Designing a minibinder against a Clostridium tyrobutyricum DUF4878 protein

An aspartate sits in a short loop between strand segments of the DUF4878 domain-containing protein from Clostridium tyrobutyricum, the target of this 93-residue minibinder. Nothing here is measured: every structure and every effect on binding is a model's prediction.

Target sequence: MKGFDILIKNKKYILFVTIFIFTFVFTSCNKNTQNSNIDRNEIYTIVKESFLTQSGYSNEISKHMSEAVFNNINVYKVYSLNDKQYKKPVKINLDLKQKSQETKNGTTYENMIYSITIKDSQNKTISGSCDVPVKFTIQAANDTWYITNKEEPA

Starting binder: MEEEIINEYIERLIKVPDVIAILKDGKVFVVAFRSSEENRSKVVEELRSLFEEFKPKIKGLSLHIVYIPPGEEINPIYFRGRLIPLNGKVVEN

The two are predicted to dock like this:
């Protein structure tokens, strides 16, 4: 089914694919499992920080997601914002919305939608994305949780 | 019909100056353009404005905007779906 044609000629793409799929299986501690509102708020906070941080893959973030997931959502990584050609400081606006959470066969999925606006030091919009759905795969273990995968479905 | 509206969006995207590639996967669009740094914001705002025009007409519409500086190549990580030729037809990969 899949065929493609790149509409640009002259050079083949150089493929930089550094996506690691880490599968961590954590043994869940079965206590009262109905604490989803608090867990969802913590998930939102960590994901938002991971999108926006200039400090890279910190120890706090590493408790909750793989470096591969971080590198695929962090705005500074994804848009190469540390490149010297950008007039700094840049201003990033993230609109991040939690849509739903579902559990299938012991695996939890967190569905979100995000929009990103990037402006340069002269307040001109230089990049972004609009209403992008994203699904995070979450494994729960003991009294914590860990994002093992990120996908953007069609 | 929504399919006709989606085709209209595609035709409008192709006509945006400096667009060099459009990828579509369902209602998710990745649009790459190449321009001078001075022209960059104008193209980005045109793409965003077009998105806002079609957003209420196409449920679940999504857009990624990819700027390609002069002399640089497209990063293929952004093009994992169906490519759209600049003549307005969807090409299956």
């Amino acid at each position: 089914m899949k065929g493609f044609d790149i509409l640009i000629k002259n050079k083949k793409y150089i493929l930089f694919v550094t996506i690691f799929i880490f599968t961590f299986v954590f043994t869940s501690c079965n206590k009262n499992t109905q604490n989803s509102n608090i867990d969802r708020n913590e998930i939102y906070t960590i994901v938002k920080e991971s999108f926006l941080t200039q400090s890279g893959y910190s120890n706090e973030i590493s408790k909750h997601m793989s470096e591969a997931v971080f590198n695929n959502i962090n705005v500074y990584k994804v848009y190469s914002l540390n490149d010297k050609q950008y007039k700094k400081p840049v201003k990033i606006n993230l609109d991040l919305k939690q849509k739903s959470q579902e559990t299938k066969n012991g695996t939890t999925y967190e569905n979100m939608i995000y929009s990103i606006t990037i402006k340069d030091s002269q307040n001109k919009t230089i990049s972004g994305s609009c209403d992008v759905p994203v699904k995070f795969t979450i494994q729960a273990a003991n009294d914590t949780w860990y994002i093992t995968n990120k996908e953007e479905p069609a | 019909m929504e399919e006709e509206i989606i085709n209209e969006y595609i035709e409008r995207l192709i006509k945006v100056p400096d667009v060099i590639a459009i990828l579509k996967d369902g209602k998710v669009f990745v649009v790459a353009f190449r321009s001078s740094e001075e022209n960059r914001s104008k193209v980005v705002e045109e793409l965003r404005s077009l998105f806002e025009e079609f957003k209420p007409k196409i449920k679940g519409l999504s857009l990624h905007i990819v700027y390609i500086p002069p002399g640089e190549e497209i990063n293929p990580i952004y093009f994992r779906g169906r490519l759209i030729p600049l003549n307005g037809k969807v090409v299956e990969n």

The binder's third strand pairs with the target through backbone hydrogen bonds, L63 with target C130 and I65 with target G128. Its second helix runs alongside, from R40 on target I126 to K55 at that aspartate, target D131. Each round makes replacements in the parent, meaning the best design so far.

Round 1 tries D25->E/V44->L. D25, in the first strand, rests on target A154, and V44, in the second helix, lies against target T125, I126 and S127. The predicted call is binding greatly weakened relative to the parent, which is kept. No reliable pose emerges. Leucine may be too long for the space that valine fills, but either replacement could be responsible.

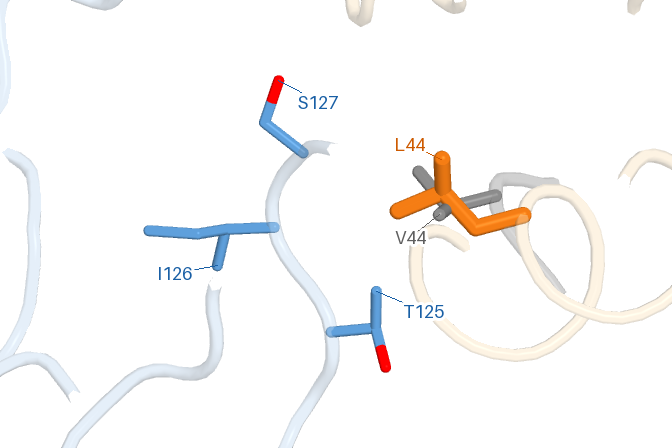
V44->L beside target T125, I126 and S127, with the old side chain gray, the new one orange and target residues blue. Throughout, dashed lines are the polar contacts of just the one model drawn; the discussion ignores those that don't recur across predictions.

Round 2 makes the strand replacements I22->V/L83->I. I22 has no stable target contact, and L83 grazes target I6. Evaluated for its computed effect on binding, the pair is called neutral and is dropped. Neither new residue holds a contact, and the binder shifts, taking D25 off target A154, a contact that therefore seems dispensable.

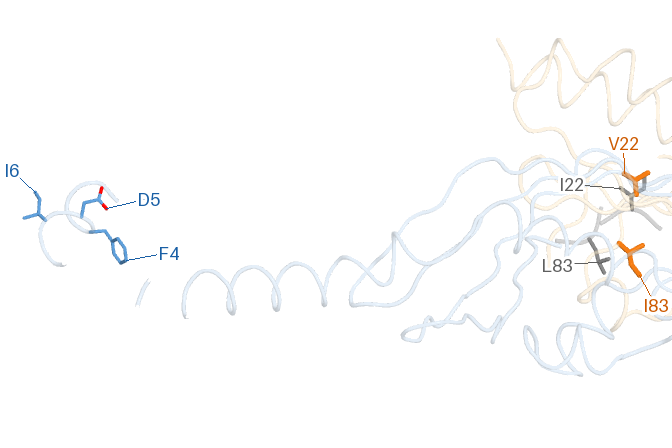
L83->I and I22->V, with target F4, D5 and I6.

Round 3 tests K55->Q/P76->Y. K55 forms a salt bridge with target D131, while P76, in the fourth strand, brushes target Y13. The modelled effect on binding is strongly detrimental, so the parent stays. The binder adopts a different pose, with neither new residue steadily engaged. Losing all contact between position 55 and the aspartate may contribute, though the tyrosine's part cannot be separated.

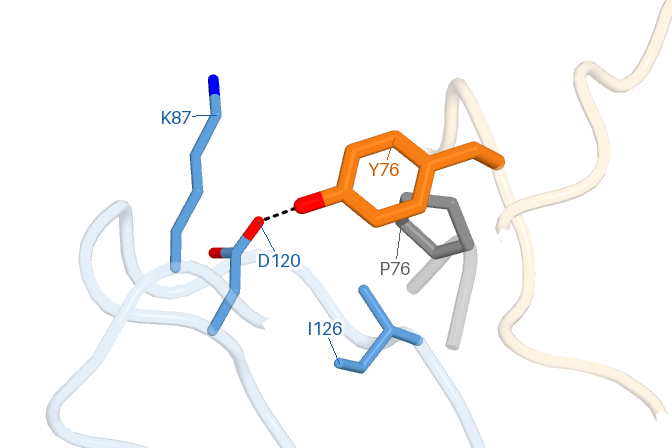
P76->Y with target K87, D120 and I126, the old binder overlaid on the new pose.

Round 4 introduces I20->V/F51->Y. I20, in the first strand, makes no lasting contact, while F51, in the second helix, lies against target C130 and D131. Carrying these, the binder is predicted to be about unchanged in binding, and the parent stands. In a shifted pose, Y51 preserves the packing and hydrogen bonds to target D131. That bond may only repay the cost of taking polar groups out of water.

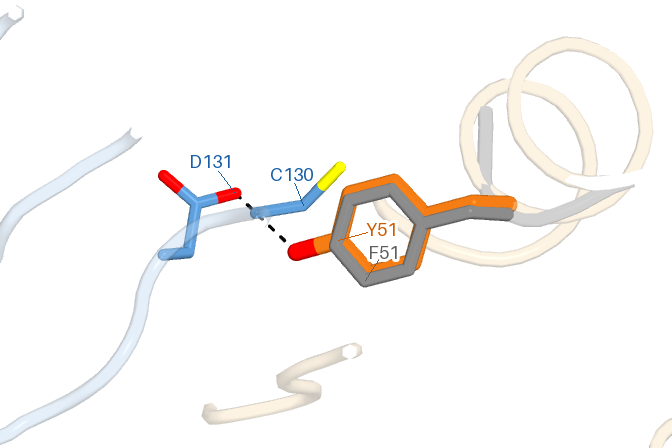
F51->Y beside target C130 and D131.

Round 5 tries F51->L/L83->F, replacing the ring against target C130 and D131 and the leucine near target I6. The computed call is binding much weaker than the parent's, and both are discarded. The pose changes, L51 reaches only target C130, and F83 finds no steady partner. Leucine may lack a ring's reach toward the aspartate, although F83 could share the blame.

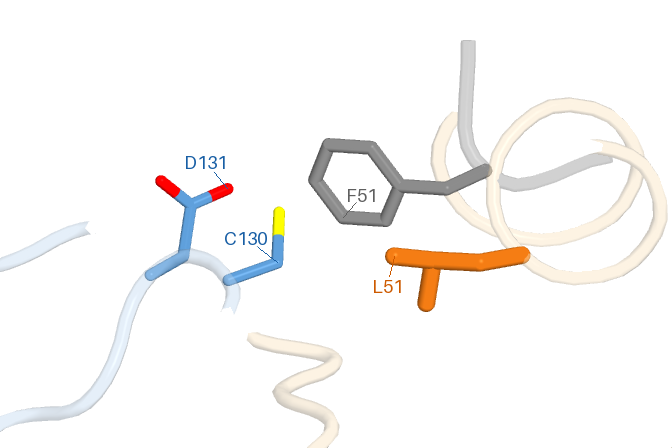
F51->L beside target C130 and D131.

Round 6 makes L86->I/N93->K, at loop positions without stable target contacts. When its effect on binding is modelled, the call is neutral, and the parent remains. The pose shifts, but neither residue engages, so the added positive charge apparently has nothing to pair with.

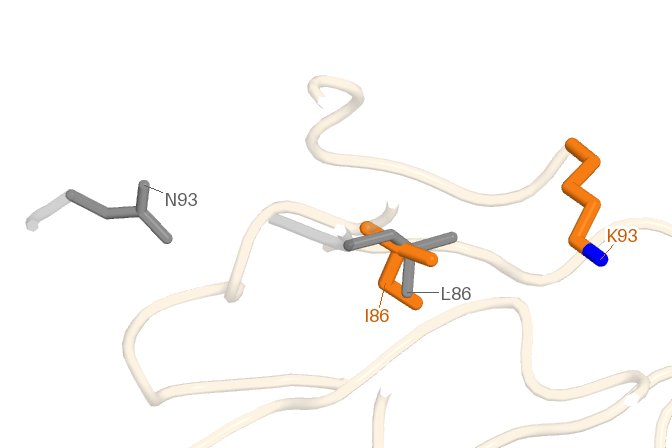
N93->K and L86->I, the old binder overlaid on the new pose.

Round 7 tests R82->K/L86->P, in the fifth strand and the loop after it, where neither residue consistently touches the target. The predicted effect on binding is neutral, and neither is kept. Both stay unengaged as the pose shifts. Lysine conserves the charge, and the loop seems to tolerate proline's restricted backbone.

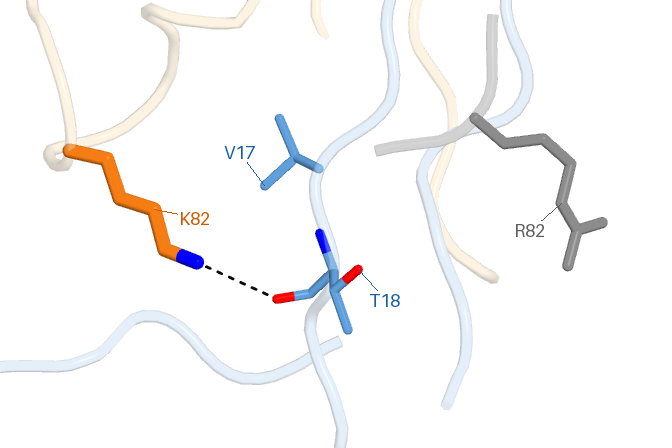
R82->K with target V17 and T18, the old binder overlaid on the new pose.

Round 8 puts L83->H/P85->Y into the fifth strand. L83 skims target I6, and P85 has no regular partner. With these, the binder is expected to bind about as well as the parent, which stays. The pose moves, but neither ring settles on the target, which probably explains the indifference.

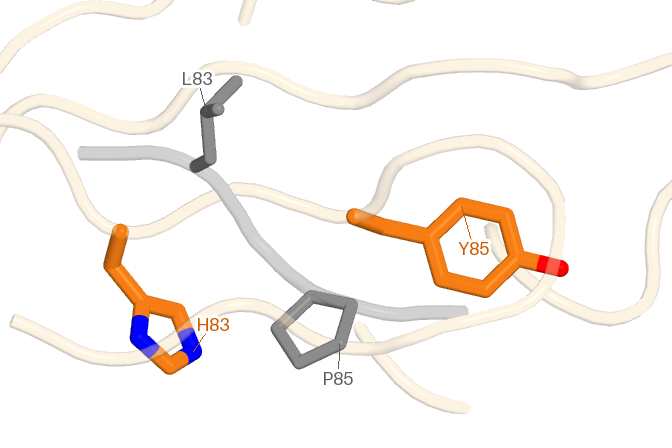
L83->H and P85->Y, the old binder overlaid on the new pose.

Round 9 tries I65->H/P76->F. I65 pairs its backbone with target G128, and P76 lightly touches target Y13. The predicted call is binding essentially unchanged, so the parent is retained. H65 keeps the pairing, adds a hydrogen bond to the backbone of target G128 and packs against target S127 and G128, while F76 is unengaged. As the pose shifts, binder E37 and R40 gain salt bridges to target K87 and D120, but packing on target K124 and I126 is reduced. The gains and losses may cancel.

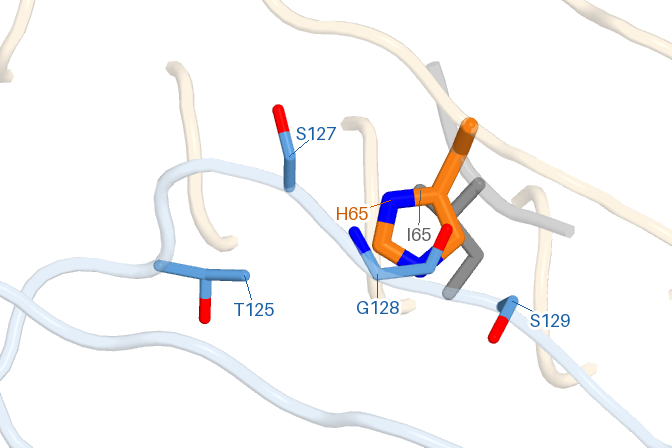
I65->H among target T125, S127, G128 and S129.

Round 10 makes I20->A/K55->R. I20 has no steady contact, and K55 pairs with the charge of target D131. Assessed for predicted binding, the pair is neutral and is set aside. R55 maintains the salt bridge, suggesting that either long, positive side chain serves. In the shifted pose, binder R40 also hydrogen bonds to target Y86.

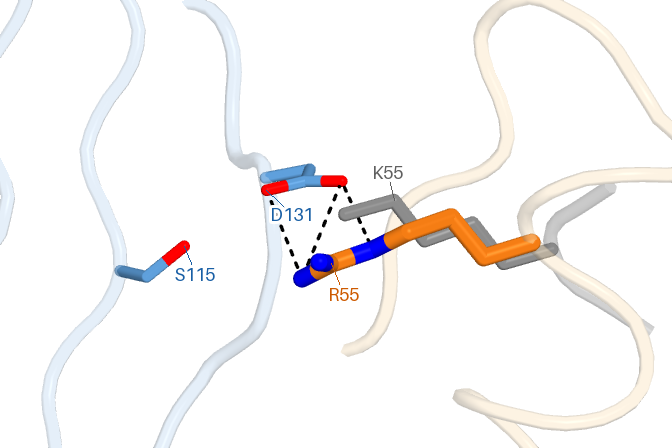
K55->R with target S115 and D131.

Round 11 tests F51->H/P76->K. F51 covers target C130 and D131, and P76 grazes target Y13. The computed effect on binding is favorable, and this design becomes the parent. H51 keeps the packing and hydrogen bonds to target D131, while K76 has no stable contact. The pose shifts so that binder K55 also packs against the aspartate, E52 brings a like charge near it, and R40 bonds to target Q85. Binder H64 loses its bond to target E152. A compact polar ring may suit this spot, but tyrosine also bonds to the aspartate without benefit, so that bond alone is no explanation, and K76 may contribute.

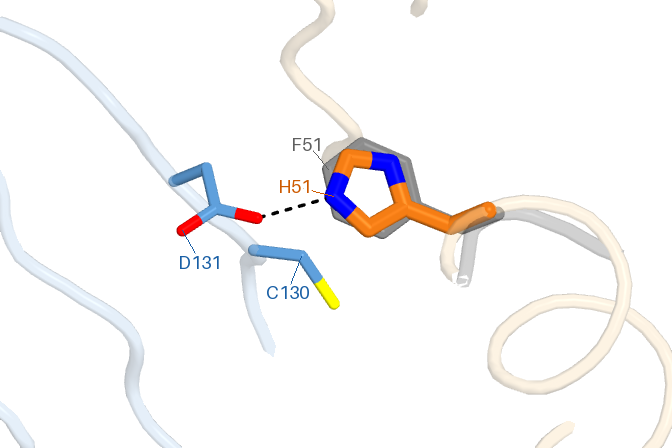
F51->H with target C130 and D131, the old binder overlaid on the new pose.

Round 12 introduces I14->W/E52->Y. In the new parent, I14 of the first helix contacts target K9, and E52 sits near target D131. Carrying both, the binder is predicted to be roughly unchanged in binding, and neither is adopted. W14 has no lasting contact, while Y52 leans on target C130. Relief of charge repulsion might be offset by lost contacts, including that of binder R48 with target T125.

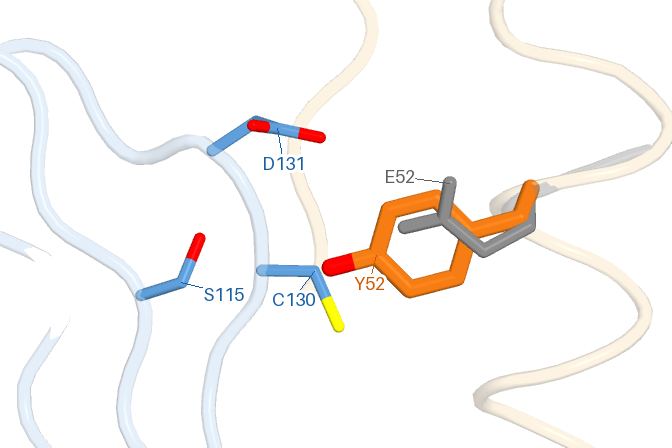
E52->Y with target S115, C130 and D131, the old binder overlaid on the new pose.

Round 13 tries I22->V/L86->F. In this parent, I22 pairs with and packs against target L7, and L86 rests on target I6. The modelled call is binding level with the parent's, so the parent stays. After a shift, V22 only brushes target I6 and F86 meets target L15. These contacts near the target's N-terminus appear interchangeable.

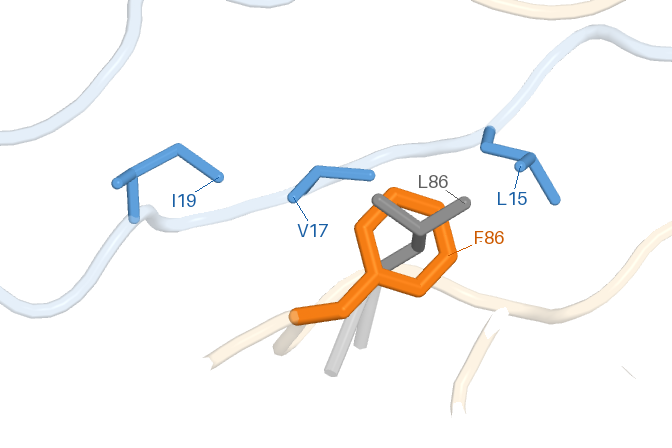
L86->F with target L15, V17 and I19, the old binder overlaid on the new pose.

Round 14 makes K24->E/K89->P. K24, in the first strand, pairs its backbone with target D5, and loop residue K89 lies on target I8, L15 and V17. Judged on expected binding, the pair is neutral and is not carried forward. Both positions disengage, and the shifted helix trades contacts at R40 for others at R48. Again, the target's N-terminal stretch seems to contribute little.

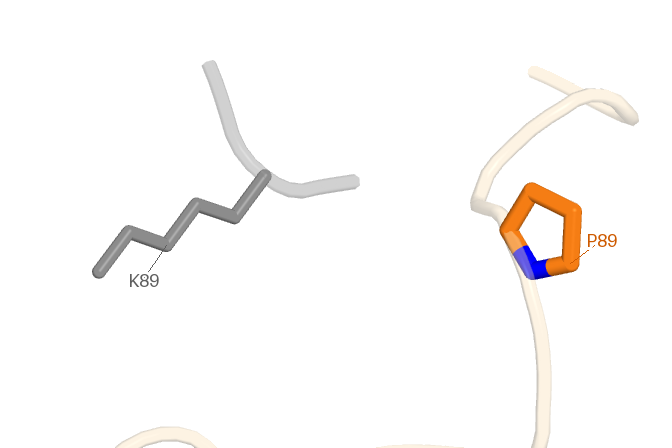
K89->P, the old binder overlaid on the new pose.

Round 15 tests E52->D/G81->A. E52 is close to target D131, and loop residue G81 has no steady partner. The predicted effect on binding is neutral, leaving the parent in place. The shorter D52 withdraws from the target, and A81 just reaches target N71, N72 and V78. As in round 12, removing the close like charge brings no gain, so the repulsion is probably mild.

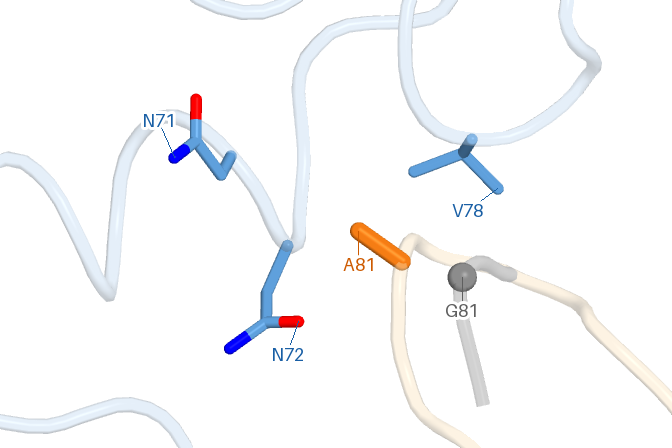
G81->A near target N71, N72 and V78.

Round 16 introduces Y67->P/R80->G. Y67, in the third strand, skims target Q85. Loop residue R80 packs against target V78, hydrogen bonds to target Y114 and forms a salt bridge with target E152, close to the like charge of target K150. Carrying these, the binder is improved in predicted binding and becomes the parent. P67 sits on target S127, and G80 scarcely touches target E152. In the shifted pose, binder H64 regains its bond to target E152, while R40 and V44 pack on target Y86 and S127, respectively, and some other contacts lapse. Proline may stiffen the strand, and removing arginine may let the interface settle, but neither can be credited alone.

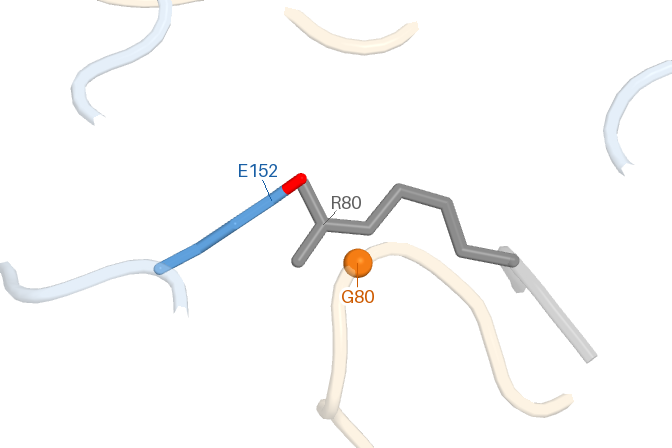
R80->G with target E152, the old binder overlaid on the new pose.

Round 17 tries K55->Y/L61->R. K55 both packs against and forms a salt bridge with target D131, and loop residue L61 grazes target C130 and D131. The computed call is binding about unchanged, and the parent is kept. Y55 still lies against the aspartate, and R61 remains marginal. Binder S62 loses its bond to the aspartate's backbone, while V28 and S35 gain contacts with target E152 and Q85. The salt bridge thus seems replaceable here, perhaps because packing persists and other contacts compensate.

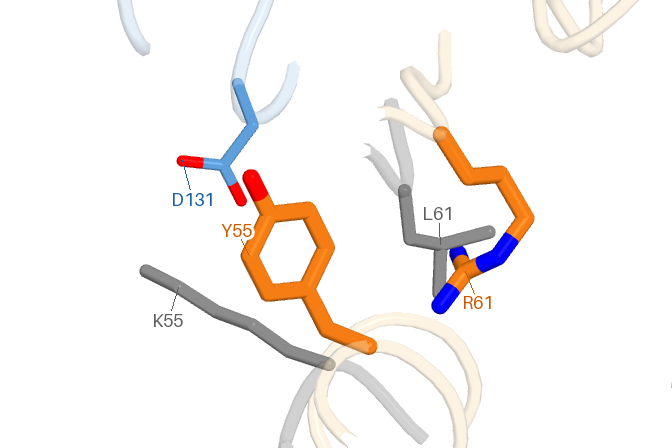
K55->Y and L61->R beside target D131.

Round 18 makes E2->R/N7->D, at positions in the first helix without stable target contacts. Evaluated for modelled binding, the pair is neutral, and the parent stands. Neither new residue engages, so these charges are probably too remote to matter.

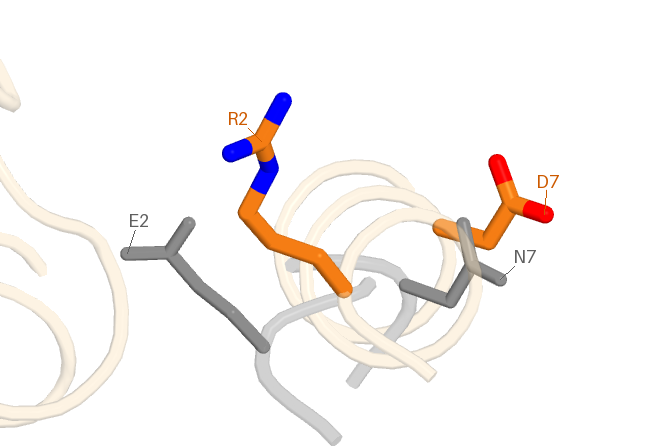
E2->R and N7->D, with no target residue near enough to draw.

The best design comes from round 16 and carries F51->H/Y67->P/P76->K/R80->G. Its predicted binding is far better than the starting design's, and its interface is modelled with confidence.

Final binder: MEEEIINEYIERLIKVPDVIAILKDGKVFVVAFRSSEENRSKVVEELRSLHEEFKPKIKGLSLHIVPIPPGEEINKIYFGGRLIPLNGKVVEN

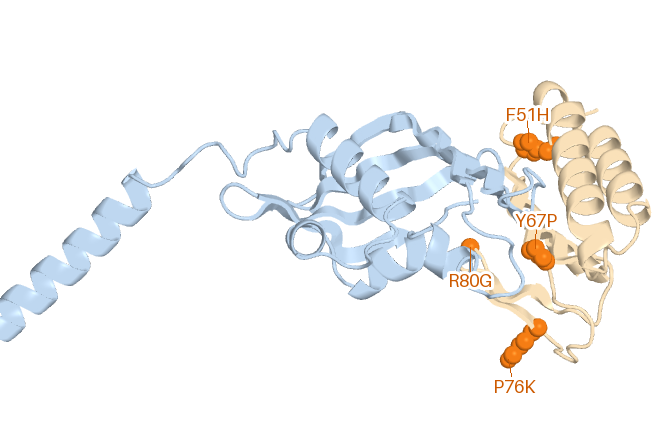
The final complex, target pale blue and binder pale orange, with side chains that differ from the start as orange spheres.

The predictions favor a binder that lays a strand and a helix along target residues 124 to 132. In the strand, L63 and I65 supply backbone pairing, H64 offers a polar ring to target S129 and E152, and P67 fits against target S127. In the helix, R40, S41, E45 and R48 provide hydrogen bonds around the compact, hydrophobic V44. At the flank, binder F79 covers target V78 and Y79, and binder R82 pairs with target E152. Many of these positions are never varied, so their roles rest on the modelled structure alone.

Around target D131, the predictions favor a ring at binder position 51, histidine in the best design, and a side chain at 55 that stays in contact, as lysine, arginine and tyrosine do. Glycine at 80 is favored together with proline at 67. The replacements to avoid are V44->L, F51->L and K55->Q, with the caution that each fares badly alongside a second replacement. Changes to the binder's first helix, or to its contacts with the target's N-terminal stretch, bring no clear predicted gain.